Editing an antibody Fv against an actinomycete acyl carrier protein

The starting design was an antibody Fv set against a largely acidic face of an acyl carrier protein from Actinomycetes, with loops from both chains in contact. Every structure and binding outcome here was predicted by computation, and none was measured.

Target: MSTDVATAAETVRRIWTEVLGDAPGNGAGATFFESGGESITATRLVIRIEEELGAEIEVGDIFEEDPTLESLVRLVGARSGGSEVTP

Starting design: VH: EVQLVQSGAEVKKPGESLKISCKGSGYDDDDDRWGWVRQMPGKGLEWMGVIRVERDYPRYSPSFQGQVTISADKSISTAYLQWSSLKASDTAMYYCARRNSPGTPSEAKAYMDVWGKGTTVTVSS VL: QSVLTQPPSASGTPGQRVTISCSGSSSNLGYLSVYWYQQLPGTAPKLFIYRNNKQPSGVPDRFSGSKSGTSASLAISGLRSEDEADYYCAAIDLSLQGYVFGTGTKVTVL

The predicted pose of the binder on its target:
């Protein structure tokens, strides 16, 4: 399951916004935890990313990384099986 | 390479305030995480919390929430640990540590591979 | 009490294999990586194992890590006097949403 980097990046950004957009602190450059993330929202991110992009991301990756949106895009790209160069 | 320089040893009395510092040098991006770790005399390591210096946005261990203030000044690449009113039980070694992940984006970044030498804080009546 | 529990001590003679256990739960080691730190007397901790079983540059091959279920283990093969130190496991805990250290194990070389 491979997609080009630009399309994958747009998909991750949309999922992030939909999952974390109601959380306090979710602004440009914020991390998952700074955006109000927790175990339920981590699960939602992981499920949506796997469903829409086929990337094998686990809840643990979110918690250990505490990614910004930008770093999550890079992580998903690395886990999409393609090893495409990020932006 | 990243280096962390902590402020010097402190001897204080109960009730006094204190702010200790940890200044970093080397490559610095907006994803750097700086943690504070307490070690009481003869005891183990305790994670106190973490801050991204770029955002000045701390997160605390539940055991330390409300007990200390973690802050940062990004203009001088410095993180701080502060008490408004010290107790004798605050006597400990305090380490700062930075996460510096050498791996690919798929590598976990939840470890601390660069440590300061520590700041000894002694609080005695 | 502590979410990551270690035996308080372990010992061996030079050349022996010593293992140190770290007991956690589903909220930490069950889903998340273990890390191990060595602390020599009077010094800051040093990362010895990351992501369960990987070594940073400069760590001797005789140090190895493993994780199974909610438990982890650090093994020191070919024990040397310079290995006498305190060893801490660590992990992120999902419930605390933060990093935790184990209770620590003092390794003594007899």
């Amino acid at each position: 399951m491979s997609t080009d980097v630009a399309t994958a990046a747009e998909t991750v950004r949309r999922i992030w916004t939909e999952v974390l957009g109601d959380a306090p602190g979710n602004g440009a450059g914020a991390t998952f935890f700074e955006s109000g993330g927790e175990s339920i929202t981590a699960t939602r991110l992981v499920i949506r990313i796997e469903e829409e992009l086929g990337a094998e991301i686990e809840v643990g990756d979110i918690f250990e990384e505490d990614p910004t949106l930008e770093s999550l895009v890079r992580l998903v790209g690395a886990r999409s099986g393609g090893s495409e160069v990020t932006p | 390479e990243v280096q962390l320089v902590q402020s010097g040893a402190e001897v204080k009395k109960p009730g006094e305030s204190l702010k200790i510092s940890c200044k970093g040098s080397g490559y610095d991006d907006d994803d750097d995480r700086w943690g504070w770790v307490r070690q009481m005399p003869g005891k183990g390591l305790e994670w106190m919390g973490v801050i991204r210096v770029e955002r000045d946005y701390p997160r605390y261990s539940p055991s330390f929430q409300g007990q200390v203030t973690i802050s940062a000044d990004k203009s001088i690449s410095t993180a701080y640990l502060q008490w408004s009113s010290l107790k004798a039980s605050d006597t400990a070694m305090y380490y700062c540590a930075r996460r510096n992940s050498p791996g690919t984006p798929s590598e976990a970044k939840a470890y601390m591979d660069v440590w300061g030498k520590g700041t000894t804080v002694t609080v005695s009546s | 009490q502590s979410v990551l529990t270690q035996p308080p001590s372990a010992s061996g003679t030079p050349g022996q294999r010593v293992t140190i256990s770290c007991s956690g739960s589903s909220s930490n080691l069950g889903y998340l990586s273990v890390y191990w730190y060595q602390q020599l007397p009077g010094t800051a901790p040093k990362l010895f194992i990351y992501r369960n079983n990987k070594q940073p540059s400069g760590v001797p091959d005789r140090f190895s890590g493993s994780k199974s279920g909610t438990s982890a283990s650090l093994a020191i093969s070919g024990l040397r006097s310079e290995d006498e130190a305190d060893y801490y496991c660590a992990a992120i805990d999902l419930s605390l949403q933060g990093y935790v250290f184990g209770t620590g194990t003092k390794v003594t070389v007899l």

Numbering is sequential along each chain, not by an antibody scheme. Heavy-chain R52 and R55 formed salt bridges with target E34, heavy-chain R33 with target D66, and heavy-chain K109 with target E65. Light-chain S33 and Y35 hydrogen-bonded to target E64. Heavy-chain R59 lay against target F33, while light-chain I92, L94 and Q97 gathered around target F63. Each candidate was compared with the reference, meaning the best design up to that point.

Light-chain I92→M presumably made the binder superior to the starting design. Isoleucine had touched only target F63, whereas methionine also reached target F33 and E64. A longer, flexible hydrophobic side chain probably fitted better beside the aromatic rings. The edit was carried forward.

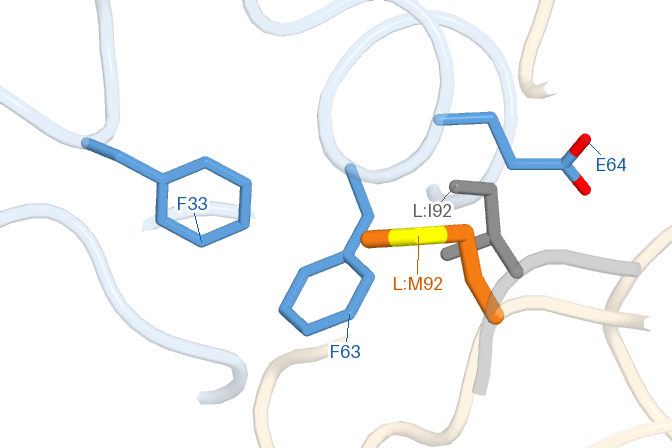
Light-chain I92→M beside target F33, F63 and E64, with the old side chain gray, the new one orange and target residues blue. Throughout, dashed lines are the polar contacts of just the one model drawn; the text follows the consensus of the predictions, so the two can differ.

The heavy-chain R55→L variant was predicted to bind less tightly than the reference and was dropped. Arginine had made a salt bridge with target E34 and a hydrogen bond to the backbone of target A28. Leucine, which can do neither, only grazed that stretch.

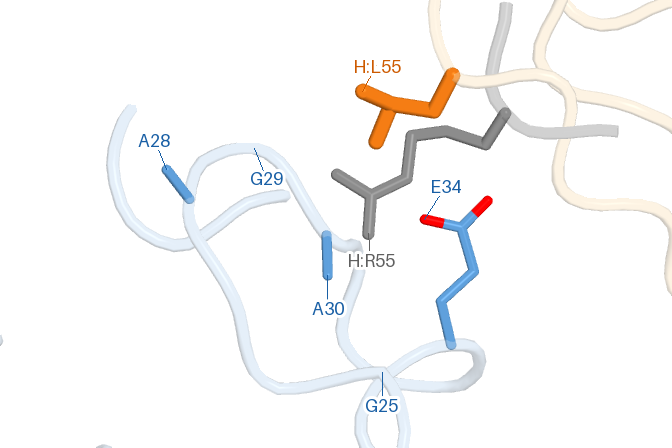
Heavy-chain R55→L beside target A28, G29, A30 and E34.

Modelling suggested that heavy-chain R33→Y + Y57→F + A108→S enhanced recognition of the target. Tyrosine replaced the salt bridge to target D66 with a hydrogen bond, phenylalanine touched target F33 as well as E34, and serine gave up alanine's contact with target D61. Elsewhere, light-chain R51 gained a salt bridge with target E65. No single edit could be credited, and all three entered the reference.

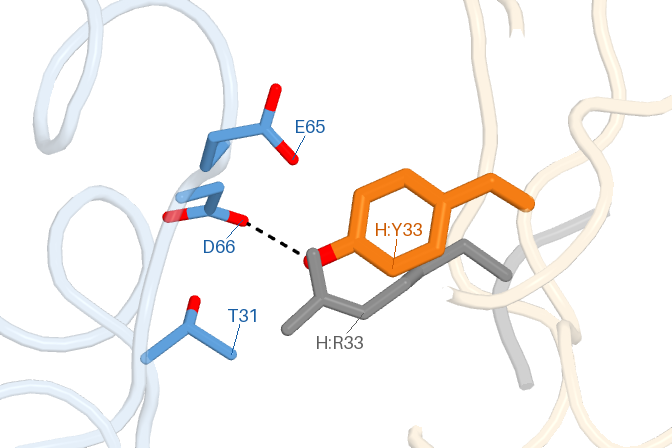
Heavy-chain R33→Y beside target T31, E65 and D66.

Versus this reference, heavy-chain R52→K + heavy-chain F57→R + light-chain D93→Y was expected to bind far worse. The candidate could not be placed reliably, so its new contacts were unknown. Heavy-chain R52 had engaged target G29, T31 and E34, a spread that lysine's smaller charged group may not cover, and the ring against target F33 was also gone.

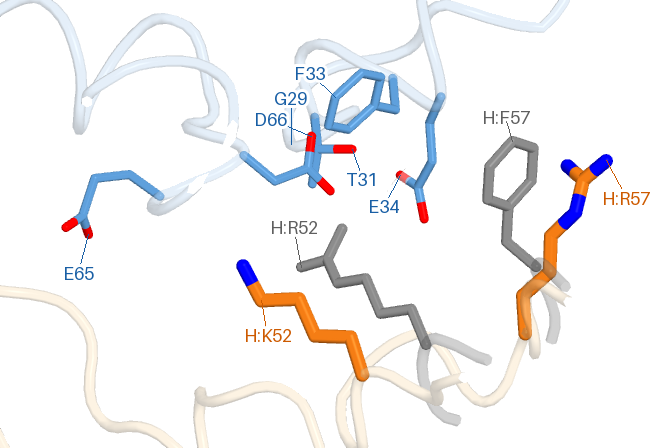
Heavy-chain R52→K + F57→R beside target G29, T31, F33 and E34.

Heavy-chain F57→N + light-chain M92→L + light-chain L94→F presumably left the binder far inferior to the reference. No dependable pose emerged. Each original residue had rested on target F33 or F63, so disturbed packing around those rings was a plausible cause.

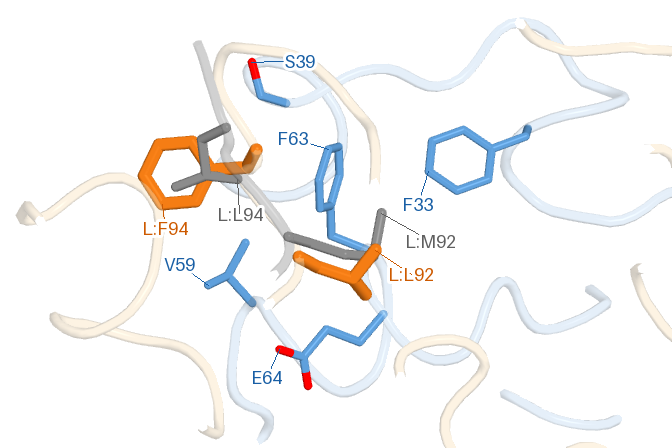
Light-chain M92→L + L94→F, laid onto the earlier design's pose, near target F33, S39, F63 and E64.

The light-chain Y31→V + S33→I + D93→F variant was computed to bind much less tightly, and its placement was uncertain. Light-chain Y31 and D93 had only brushed the target, but light-chain S33 had held target E64 through both backbone and side chain. A branched hydrophobic residue may sit poorly against that carboxylate.

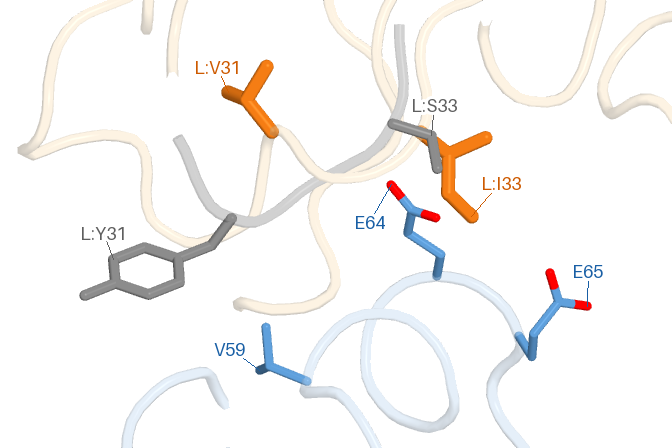
Light-chain Y31→V + S33→I, laid onto the earlier design's pose, near target V59, E64 and E65.

The model indicated that heavy-chain R59→M + light-chain S33→K + light-chain D93→W severely hindered recognition. The edits replaced the arginine lying on target F33 and the serine bonded to target E64, and added a large ring near target F63. Lysine might seem suited to an acidic surface, but there was no trustworthy pose to show what it did.

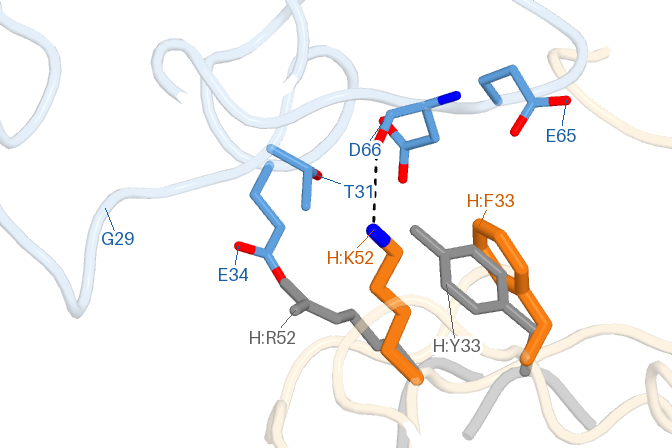

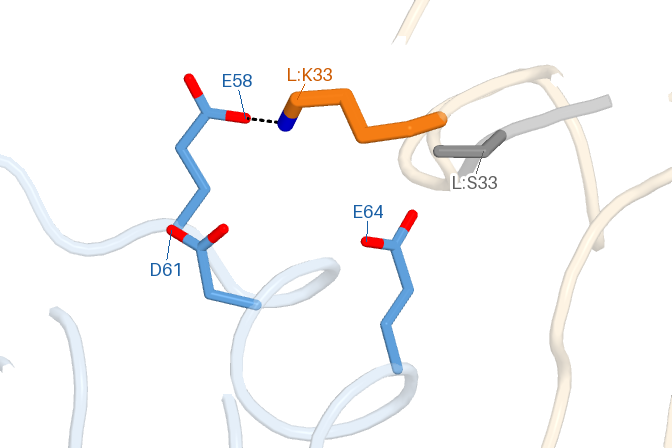

I placed that last candidate one step early; it followed heavy-chain Y33→F + heavy-chain R52→K + light-chain D93→E, which was predicted to bind far worse than the same reference. There, phenylalanine stayed against target D66 without the hydrogen bond, and lysine turned to the backbone of target D66, giving up arginine's bonds to target G29 and E34. The new glutamate made no lasting contact. Losing the salt bridge may have mattered, though no edit was isolated.

Heavy-chain R59→K + light-chain L32→H + light-chain Q97→L presumably made a far inferior binder, with no settled pose. Light-chain L32 had covered target V59, F63 and E64, and histidine put a more polar group there. Leucine could not supply the side-chain hydrogen bonds that light-chain Q97 had made to target S39.

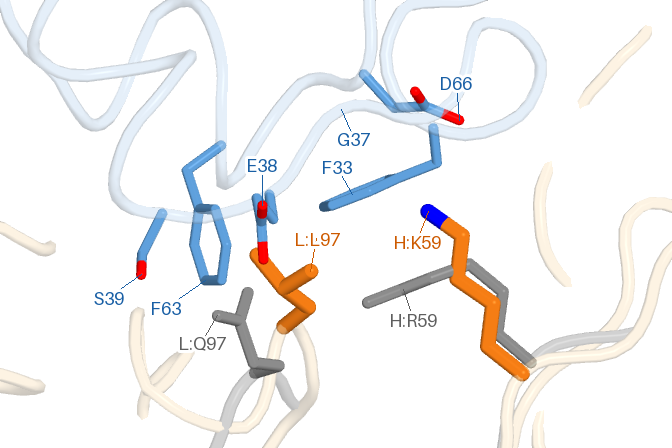
Heavy-chain R59→K + light-chain Q97→L, laid onto the earlier design's pose, near target F33, E38 and S39.

The heavy-chain A110→Y variant was predicted to bind about as tightly as the reference and was not kept. Alanine had made no lasting contact, while tyrosine reached target F33. Light-chain R51 lost its salt bridge with target E65, perhaps offsetting the gain.

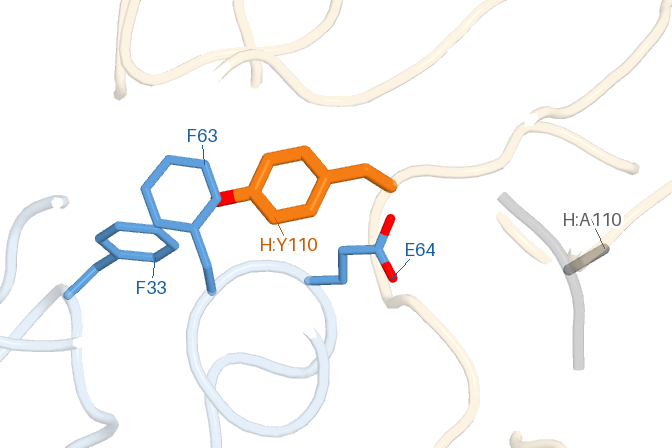
Heavy-chain A110→Y near target F33, F63 and E64, with the old binder laid onto the new pose.

Modelling suggested that heavy-chain R59→F + light-chain S33→R + light-chain M92→W greatly hindered recognition. The new arginine formed salt bridges with target E58, D61 and E64, but also approached the like-charged target R79, and the pose shifted. Phenylalanine lost the contact with target F33, and tryptophan kept only target F63. Added salt bridges evidently did not make up for the altered fit.

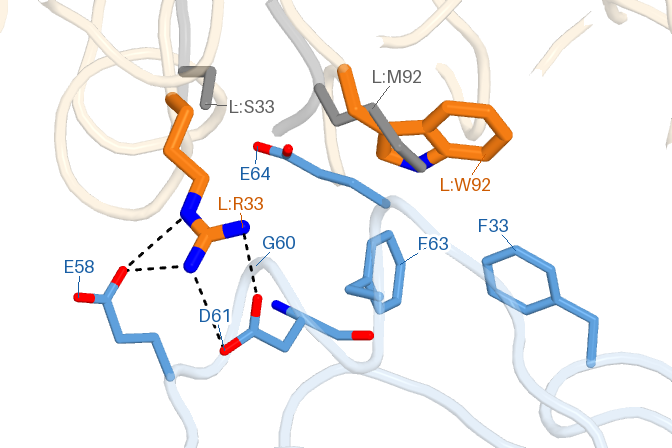
Light-chain S33→R + M92→W beside target E58, D61, F63 and E64.

Versus the reference, heavy-chain Y33→T was expected to bind equally well. Threonine lost both the packing and the hydrogen bond with target D66, which suggested that these were dispensable. Tyrosine stayed in the reference.

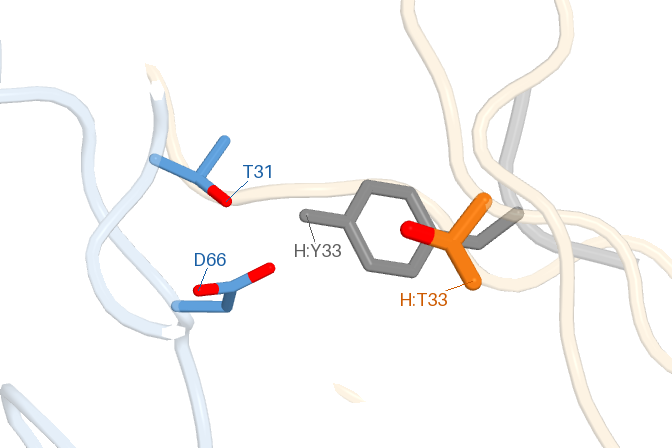
Heavy-chain Y33→T beside target T31 and D66.

Light-chain S33→N + Y35→V + Q97→R presumably made the binder inferior to the reference. Asparagine preserved the bonds to target E64, and valine made no stable contact. Arginine bonded to the backbone of target F33 and G37 in place of target S39, and light-chain L94 also lost its hydrogen bond to that serine. The weaker hold there was a possible cause.

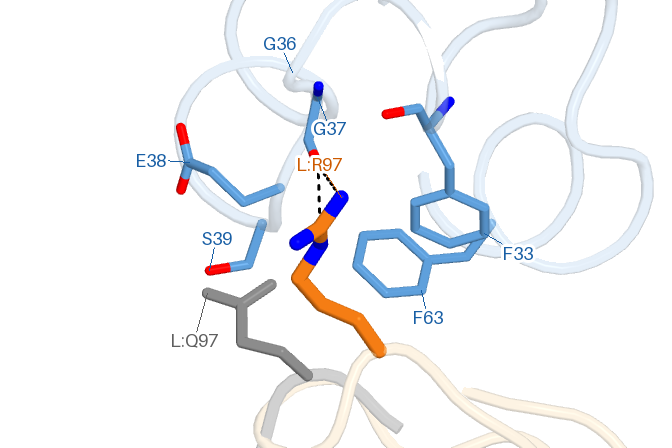
Light-chain Q97→R beside target F33, G37, E38 and S39.

Heavy-chain R55→L, now made on the updated reference, was predicted to bind less tightly. Leucine still touched target E34 but lost the salt bridge and a hydrogen bond to the backbone of target G29. Nonpolar contact alone seemed insufficient here.

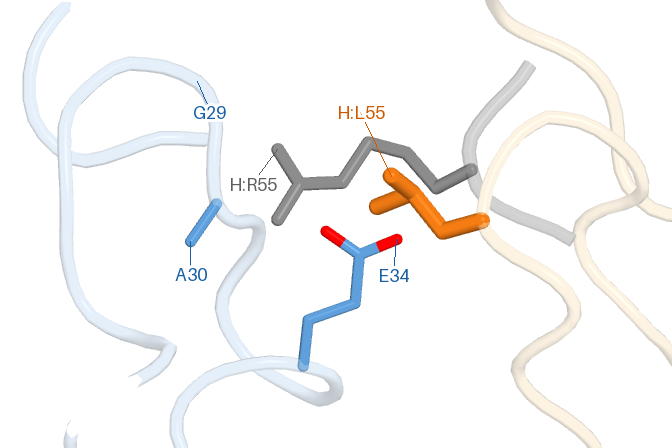
Heavy-chain R55→L beside target G29, A30 and E34.

The model indicated that light-chain Y35→V left recognition essentially unchanged. In this reference the tyrosine only skimmed target E64, so the shorter valine probably had little to lose. The edit was not adopted.

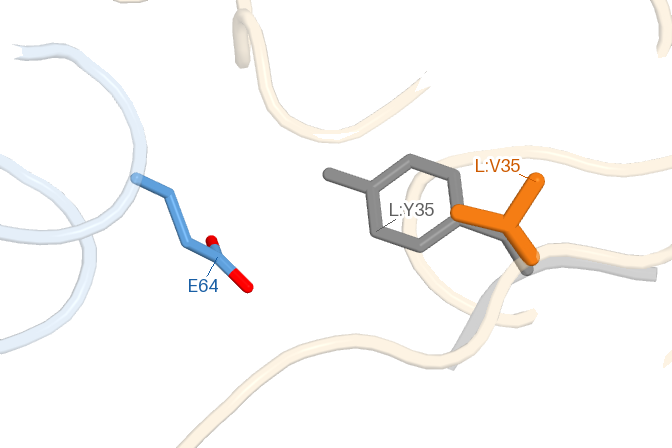
Light-chain Y35→V beside target E64.

Against the reference, heavy-chain R59→I + heavy-chain Y111→M + light-chain Q97→L was computed to bind far worse. Isoleucine still met target F33, and heavy-chain position 111 had no persistent contact before or after. Leucine lay against target F33 and F63 but gave up glutamine's contacts with target E38 and S39, again hinting that those polar contacts mattered.

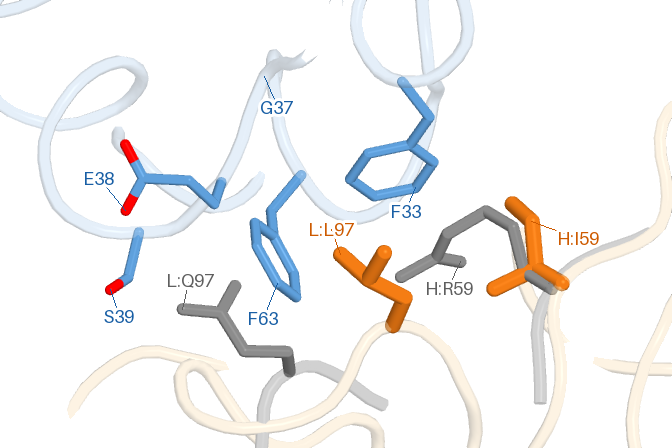
Heavy-chain R59→I + light-chain Q97→L beside target F33, E38, S39 and F63.

Heavy-chain V53→L + R55→S + A110→Y presumably made the binder superior to the reference, and the edits were kept. Serine retained a polar link to target E34 through a hydrogen bond, tyrosine settled against target F33 and E64, and leucine, like the valine before it, made no regular contact. Since the tyrosine alone had been neutral, the gain seemed to depend on the other edits or on the combination.

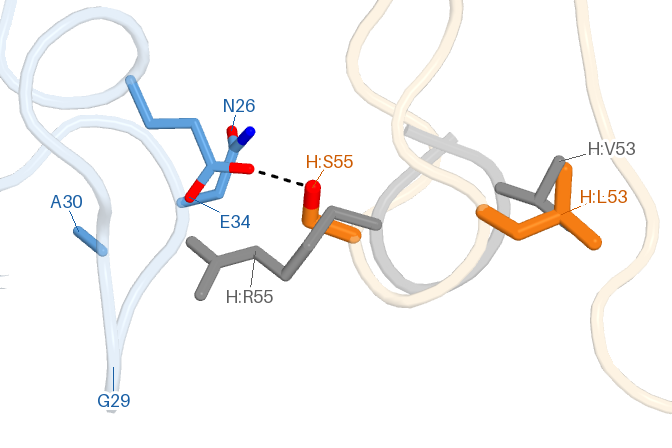
Heavy-chain V53→L + R55→S beside target N26, G29, A30 and E34.

That candidate was the best overall and was predicted to bind far better than the start. It carried light-chain I92→M and heavy-chain R33→Y + V53→L + R55→S + Y57→F + A108→S + A110→Y, and its interface was modelled with confidence.

Final design: VH: EVQLVQSGAEVKKPGESLKISCKGSGYDDDDDYWGWVRQMPGKGLEWMGVIRLESDFPRYSPSFQGQVTISADKSISTAYLQWSSLKASDTAMYYCARRNSPGTPSESKYYMDVWGKGTTVTVSS VL: QSVLTQPPSASGTPGQRVTISCSGSSSNLGYLSVYWYQQLPGTAPKLFIYRNNKQPSGVPDRFSGSKSGTSASLAISGLRSEDEADYYCAAMDLSLQGYVFGTGTKVTVL

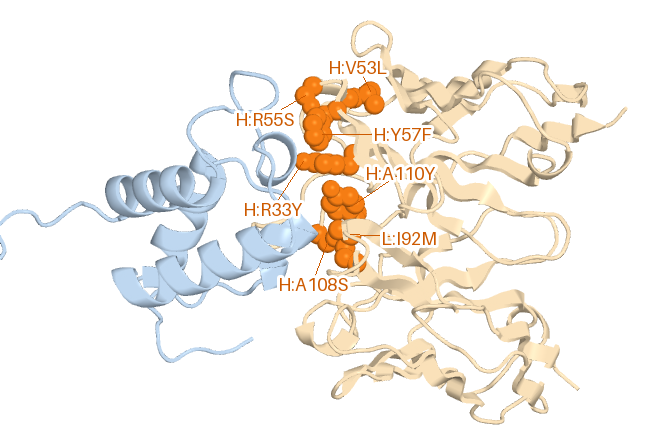
The whole final complex, with the target pale blue, the binder pale orange and side chains that differ from the start as orange spheres.

The predictions favored well-fitted packing over target F33 and F63, surrounded by polar partners for the acidic residues. Methionine at light-chain 92 was the only gain traced to a single edit, and it shared that patch with light-chain L94 and heavy-chain F57, R59 and Y110. Target E34 was best served by arginine at heavy-chain 52 and a hydrogen-bonding residue, rather than leucine, at heavy-chain 55. The favored designs also kept a small serine at light-chain 33 against target E64 and glutamine at light-chain 97 against target S39, while heavy-chain 33 and light-chain 35 tolerated smaller residues.

The predictions discouraged replacing heavy-chain R52 or R59, or light-chain S33, D93 or Q97. Those positions were only edited in combinations, so their individual weight remained uncertain, and the contacts offered no explanation for light-chain D93. Acidic as this surface was, extra positive charge was no dependable route to better predicted binding.